Designing a minibinder against a bacterial Fic protein

The target is the bacterial cell filamentation protein Fic, possibly just one domain of it. Its site spans strands and helices, combining hydrophobic side chains with acidic ones and exposed backbone.

Target sequence: MLPEKSNSEILLYQTEDGQLKIQVRLENETVWLTQAHMVELFQTTKQNISLHIKNIFEEGELDEKSVVKEYLTTATDGKNYKVNYYNLDVIISM

Starting binder, 80 residues: QRVLARDAAGRVLTRRELERWARNKPAAMERLREIIVRGAARRPGNPGVVAASARVLVRMDRRHDEHIERVFRRADEAEQ

All structures and binding changes here are computed predictions, not measurements. Each candidate is compared with the parent, the best design so far, which stays in place unless a replacement is stated. Mutations are always in the binder and come in pairs, so their separate effects are uncertain.

Is changing arginine 31 to glutamine and arginine 59 to glutamine neutral for binding? Arg31, in helix 1, hydrogen-bonds to the target's Leu41 backbone and touches Gln43. Arg59, in helix 2, contacts target Leu88 and forms a salt bridge with Asp89.

Prediction: No, it is strongly detrimental, and no reliable complex emerges. Glutamine is shorter and uncharged, so lost reach and charge pairing may be responsible.

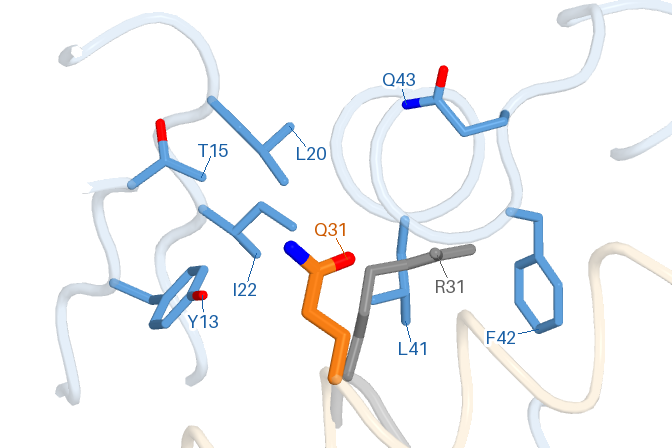
Arginine 31 to glutamine near target Leu41, Phe42 and Gln43, with the old side chain gray, the new orange and target residues blue. In every panel, a dashed line is a polar contact in that particular model; some don't hold up in repeat predictions, and the text doesn't count them.

Do alanine 28 to arginine and methionine 60 to tryptophan make a better, worse or equivalent binder? Ala28 in helix 1 rests against target Leu41 and Phe42, and Met60 in helix 2 against target Leu88.

Prediction: A much worse binder, with no dependable placement. Both replacements add bulk, and arginine brings charge to a hydrophobic patch, so crowding or charge burial is plausible.

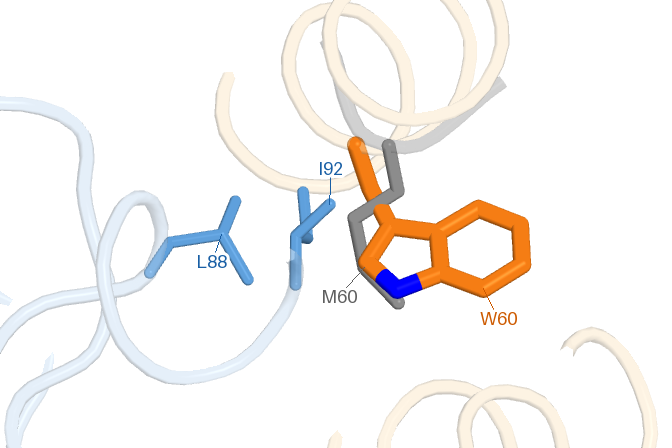
Methionine 60 to tryptophan, with target Leu88 and Ile92.

What do leucine 32 to tyrosine and valine 56 to isoleucine do to affinity? Leu32 in helix 1 meets target Val24 and Leu41, while Val56 in helix 2 meets target Thr30 and Val31.

Prediction: They lower it sharply, leaving the binding geometry uncertain. This central packing may lack room for an aromatic ring or even an extra carbon.

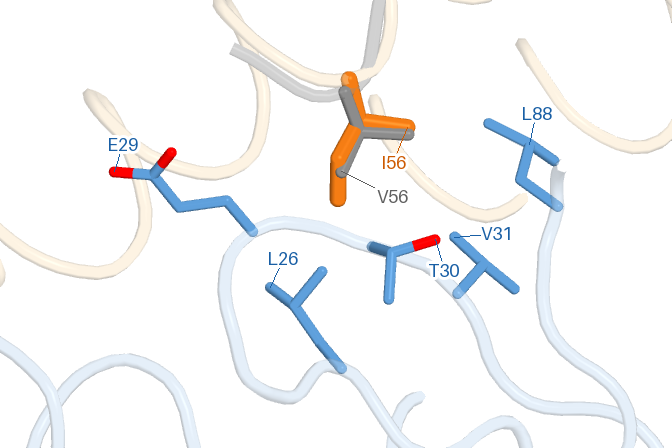
Valine 56 to isoleucine, with target Thr30, Val31 and Leu88.

If methionine 29 to glutamine and alanine 52 to leucine were made, would binding suffer? Met29 in helix 1 touches target Ile91, and Ala52 in helix 2 touches target Leu26.

Prediction: Yes, badly, and the model finds no convincing fit. Glutamine puts a polar group beside a hydrophobic partner, and leucine could overfill alanine's space.

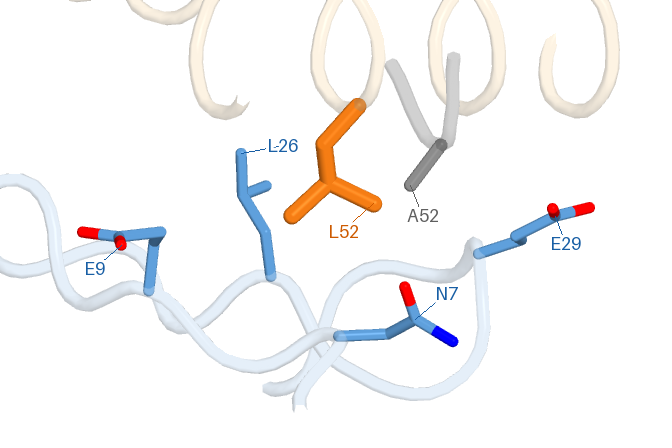
Alanine 52 to leucine, with target Leu26 and Glu29.

Are valine 3 to isoleucine and arginine 38 to glutamate neutral together? Val3, in the opening loop, has no lasting target contact. Arg38 in helix 1 lies against target Tyr13.

Prediction: No, they are beneficial, and this candidate becomes the parent. Ile3 stays clear of the target and Glu38 only grazes Tyr13. Elsewhere, binder Ala5 and Arg11 gain hydrogen bonds to target Asn55 and Asn48, respectively, while binder Arg63 loses its salt bridge to target Asp89. The loop may sit better, but contacts at the mutated positions do not explain the gain.

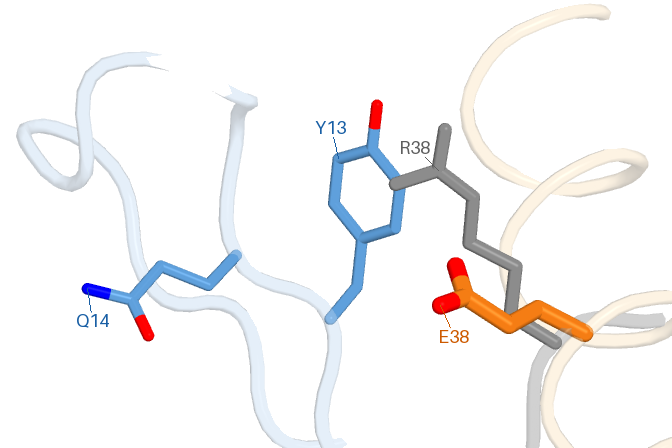
Arginine 38 to glutamate, with target Tyr13 and Gln14.

With lysine 25 to glutamine and glycine 48 to arginine, is the binder better, worse or equivalent? Lys25 in helix 1 hydrogen-bonds to the backbone of target Ile92 and Met94. Gly48 in helix 2 has no consistent partner.

Prediction: Far worse. Gln25 only brushes target Phe42, Ile92 and Met94, and Arg48 hardly reaches target Ser6 and Asn7. Lysine's charged tip probably suits the backbone oxygens at the end of the target's last helix better than a neutral amide does.

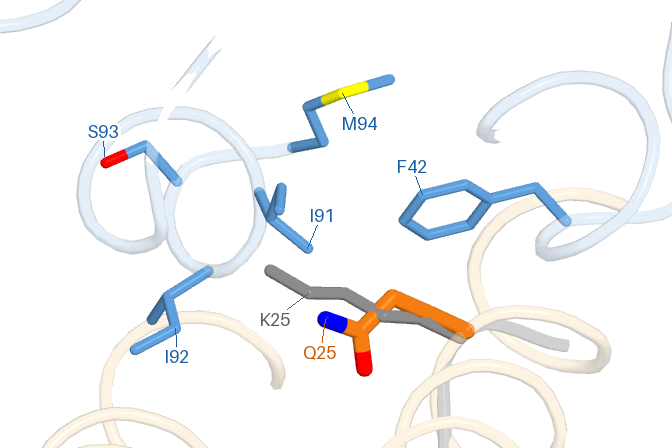
Lysine 25 to glutamine, with target Phe42, Ile92 and Met94.

How does affinity respond to alanine 9 to glutamate and valine 49 to leucine? Ala9, in the opening loop, makes no regular target contact, while Val49 in helix 2 touches target Glu9 and Leu26.

Prediction: It falls. Binder Glu9 finds no partner and Leu49 keeps valine's. Binder Arg11 and Arg43 lose hydrogen bonds to target Asn48 and Ile10, respectively, but others form nearby, so the cause is unclear.

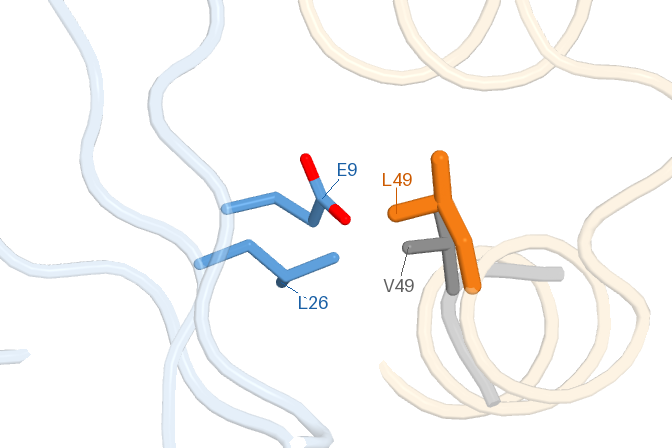
Valine 49 to leucine, with target Glu9 and Leu26.

Would tryptophan 21 to tyrosine and histidine 67 to arginine hurt binding? Trp21 in helix 1 nestles among target Phe42, Ile49, His52 and Met94, hydrogen-bonding to the Met94 backbone. His67 in helix 2 touches target Ile92.

Prediction: Yes, severely. Tyr21 keeps the hydrogen bond but misses Ile49, Arg67 loses contact, and the opening loop gives up hydrogen bonds. The smaller ring likely fills this pocket less completely.

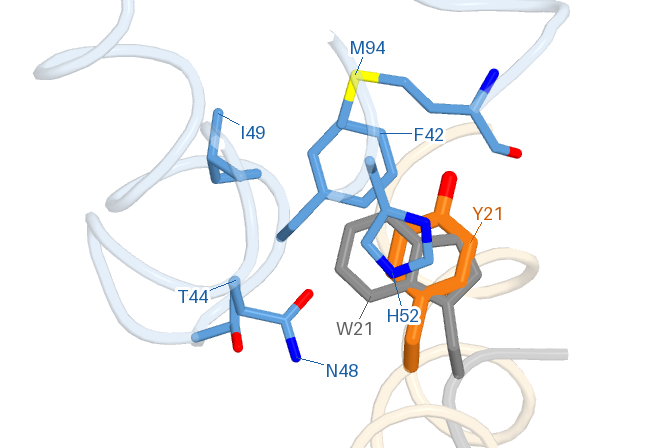
Tryptophan 21 to tyrosine, with target Phe42, Ile49, His52 and Met94.

Is binding indifferent to histidine 67 to asparagine and isoleucine 68 to methionine? Both sit in helix 2, His67 against target Ile92 and Ile68 without a steady partner.

Prediction: No, it improves, and these mutations join the parent. Asn67 still touches Ile92, and Met68 remains off the interface. Binder Lys25 adds a hydrogen bond to the target's Ile91 backbone, and binder Arg63 regains target Asp89, suggesting a closer fit around the target's tail.

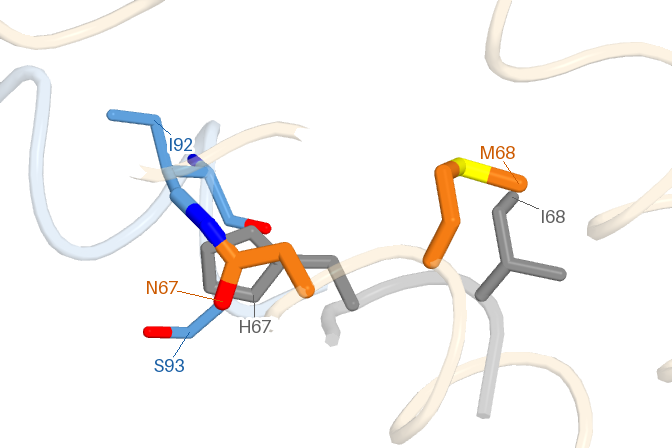
Histidine 67 to asparagine and isoleucine 68 to methionine, with target Ile92 and Ser93.

Better, worse or equivalent: lysine 25 to asparagine with arginine 63 to serine? Lys25 now bonds to the backbone of target Ile91, Ile92 and Met94. Arg63 in helix 2 pairs with target Asp89 and lies against Ile92.

Prediction: Much worse, with no trustworthy binding mode. Short, neutral side chains probably cannot replace long, positive ones around the target's tail.

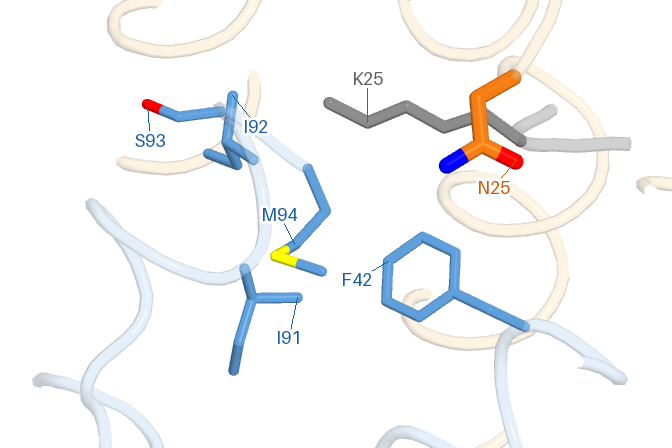
Lysine 25 to asparagine, with target Ile91, Ile92 and Met94.

What happens to affinity with glycine 48 to arginine and valine 49 to leucine? Gly48 just skims target Asn7, and Val49 contacts target Glu9 and Leu26.

Prediction: It stays about the same, and the parent is kept. Arg48 hydrogen-bonds to Asn7 and Leu49 retains valine's partners, but binder Arg43 loses its bond to target Ile10, perhaps cancelling any gain. Tolerance here suggests that Gln25 and binder Glu9 drove the earlier losses involving these mutations, though the parent has since changed.

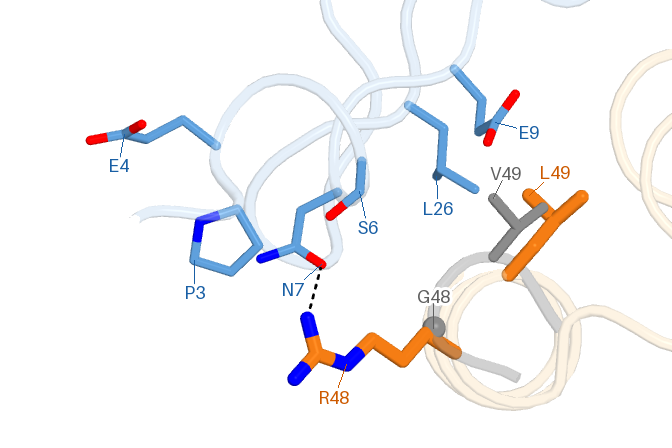
Glycine 48 to arginine and valine 49 to leucine, with target Asn7, Glu9 and Leu26.

Would binding suffer from arginine 2 to tyrosine and methionine 60 to leucine? Arg2, in the opening loop, lies against target Glu59, and Met60 against target Leu88.

Prediction: Yes, greatly. Tyr2 makes no stable contact, Leu60 shifts to target Ile92, and binder Ala5, Lys25 and Arg74 lose hydrogen bonds. Removing positive charge beside a glutamate and branching the side chain at 60 could both unsettle the fit.

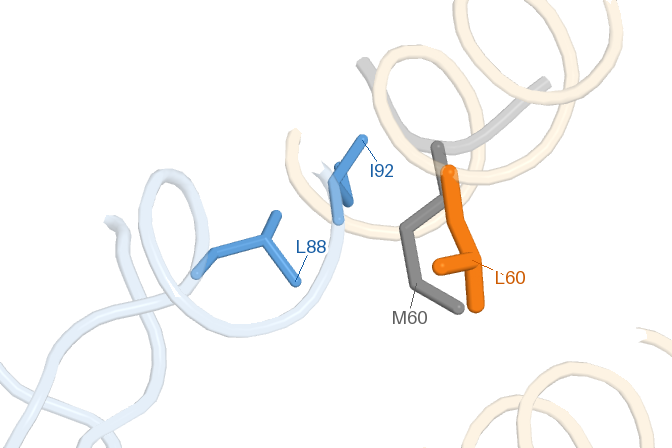
Methionine 60 to leucine, with target Leu88 and Ile92.

Is the pairing of lysine 25 to leucine and asparagine 67 to arginine neutral? Lys25 bonds to the backbone of the target's tail, and Asn67 touches target Ile92.

Prediction: No, it is detrimental. Arg67 keeps the Ile92 contact, while Leu25 turns to target Phe42. Leucine's side chain cannot hydrogen-bond, and its new packing apparently fails to compensate.

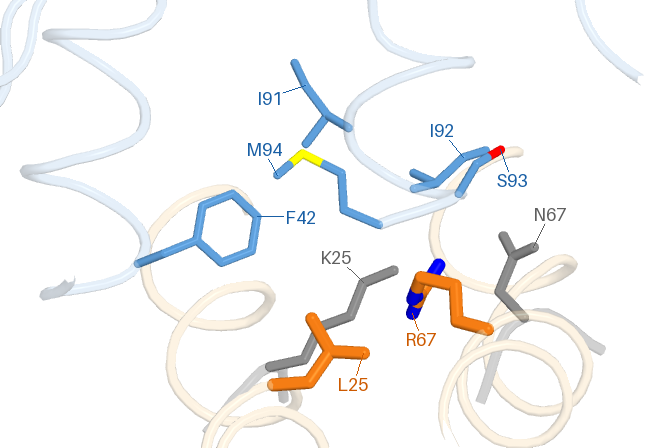
Lysine 25 to leucine and asparagine 67 to arginine, with target Phe42, Ile92 and Met94.

Do isoleucine 35 to tyrosine and arginine 55 to leucine give a better, worse or equivalent binder? Ile35 in helix 1 sits on the target's strands at Tyr13, Ile22 and Val24. Arg55 in helix 2 forms a salt bridge with target Glu29.

Prediction: A far worse one, which cannot be placed with confidence. Tyrosine may be too large for this patch, and leucine cannot pair with glutamate.

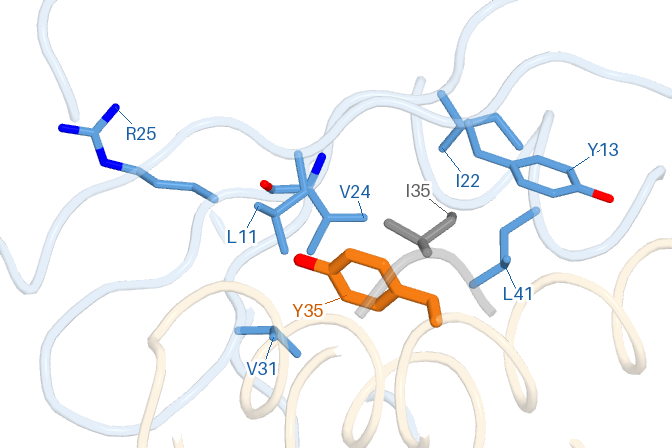
Isoleucine 35 to tyrosine, with the variant laid onto the parent's pose near target Tyr13, Ile22 and Val24.

What is the effect on affinity of proline 47 to arginine and arginine 74 to asparagine? At opposite ends of helix 2, Pro47 touches target Glu4, while Arg74 pairs with target Glu59 and hydrogen-bonds to the Ser93 backbone.

Prediction: It drops steeply. Neither new residue holds a target contact, and binder Ala5 and Leu13 lose contacts too. The helix ends may help anchor the whole binder.

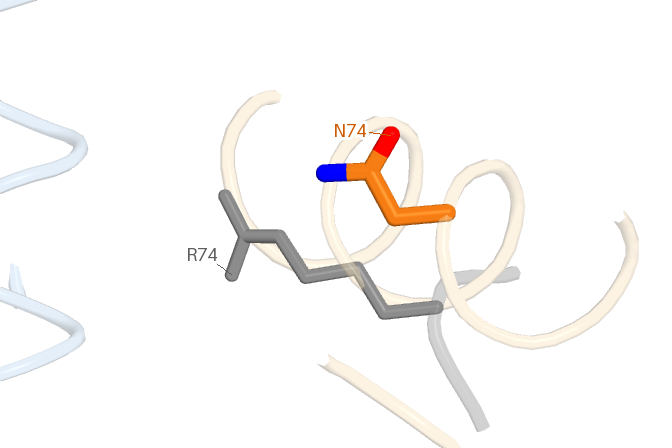
Arginine 74 to asparagine, with the parent laid onto the new pose and no target residue near enough to draw.

If lysine 25 to leucine came with arginine 70 to proline, would binding suffer? Lys25 engages the target's tail, and Arg70 in helix 2 forms a salt bridge with target Glu61.

Prediction: Yes, heavily, and no credible complex forms. The loss exceeds that of the other Leu25 candidate, plausibly because proline both removes a charge pair and disrupts the helix.

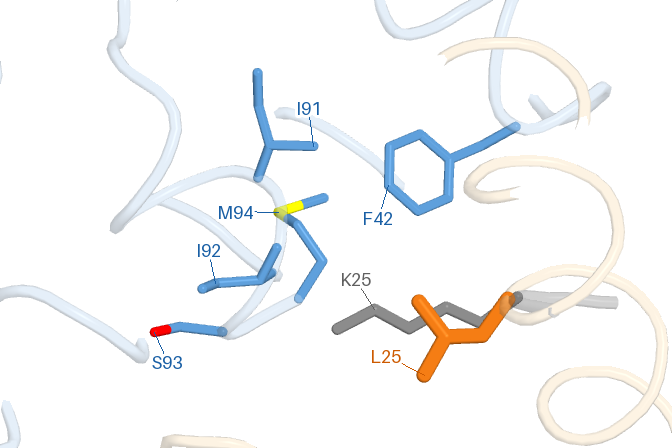
Lysine 25 to leucine, with target Ile91, Ile92 and Met94.

Are methionine 60 to leucine and arginine 63 to histidine neutral for binding? Met60 contacts target Leu88, and Arg63 engages target Asp89 and Ile92.

Prediction: No, they are detrimental. His63, shorter and mostly uncharged, loses both partners. Leu60 again moves to Ile92, and binder Lys25 again loses its bond to target Ile91. The repetition suggests that leucine itself disturbs this region.

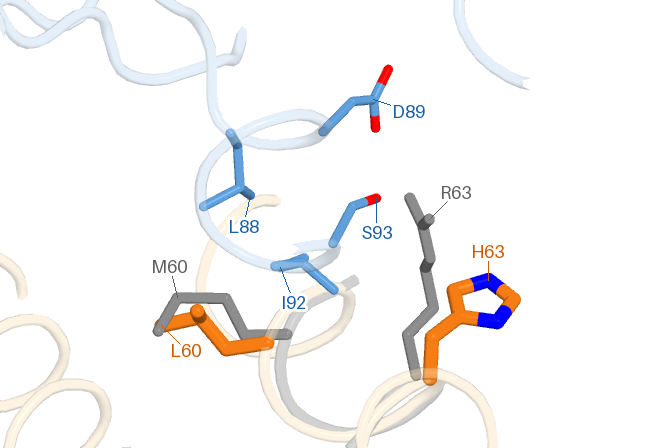
Methionine 60 to leucine and arginine 63 to histidine, with target Leu88, Asp89 and Ile92.

Is a binder with alanine 28 to leucine and asparagine 67 to threonine better, worse or equivalent? Ala28 sits against target Leu41 and Phe42, and Asn67 against target Ile92.

Prediction: Much worse, with its position unresolved. Both leucine and arginine at 28 accompany large losses, pointing to limited space, although threonine's branching could also strain helix 2.

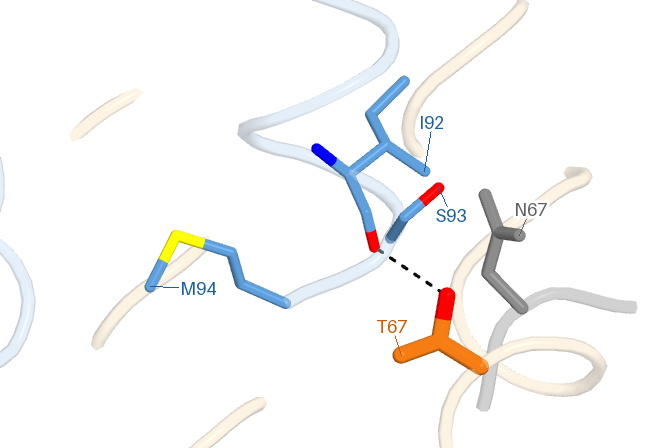
Asparagine 67 to threonine, with target Ile92, Ser93 and Met94.

The best design carries valine 3 to isoleucine, arginine 38 to glutamate, histidine 67 to asparagine and isoleucine 68 to methionine. It is predicted to bind far better than the starting binder, with a confidently modelled interface.

Final sequence: QRILARDAAGRVLTRRELERWARNKPAAMERLREIIVEGAARRPGNPGVVAASARVLVRMDRRHDENMERVFRRADEAEQ

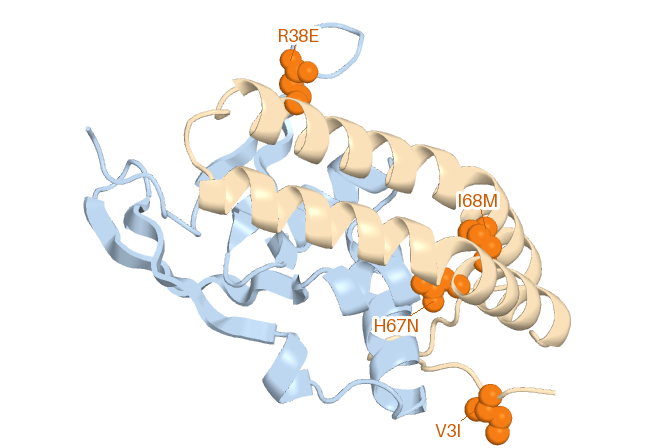
The final complex, with the target pale blue, the binder pale orange and side chains that differ from the start as orange spheres.

Against this target, the predictions favor a closely fitted hydrophobic center. On the binder, that means a large aromatic at 21 for the target's Phe42 and Ile49 pocket, small residues at 28 and 52, moderate aliphatics at 32, 35 and 56, and flexible methionines at 29 and 60.

Around that center, they favor long, positive binder side chains: Lys25 for the backbone of the target's tail, Arg31 and Arg59 for other backbone oxygens, and Arg55, Arg63, Arg70 and Arg74 for target Glu29, Asp89, Glu61 and Glu59, respectively. They argue against enlarging the central residues, neutralizing these charges or putting proline within helix 2. Binder positions 48 and 49 appear tolerant, and the predicted gains come from peripheral mutations that leave the center intact.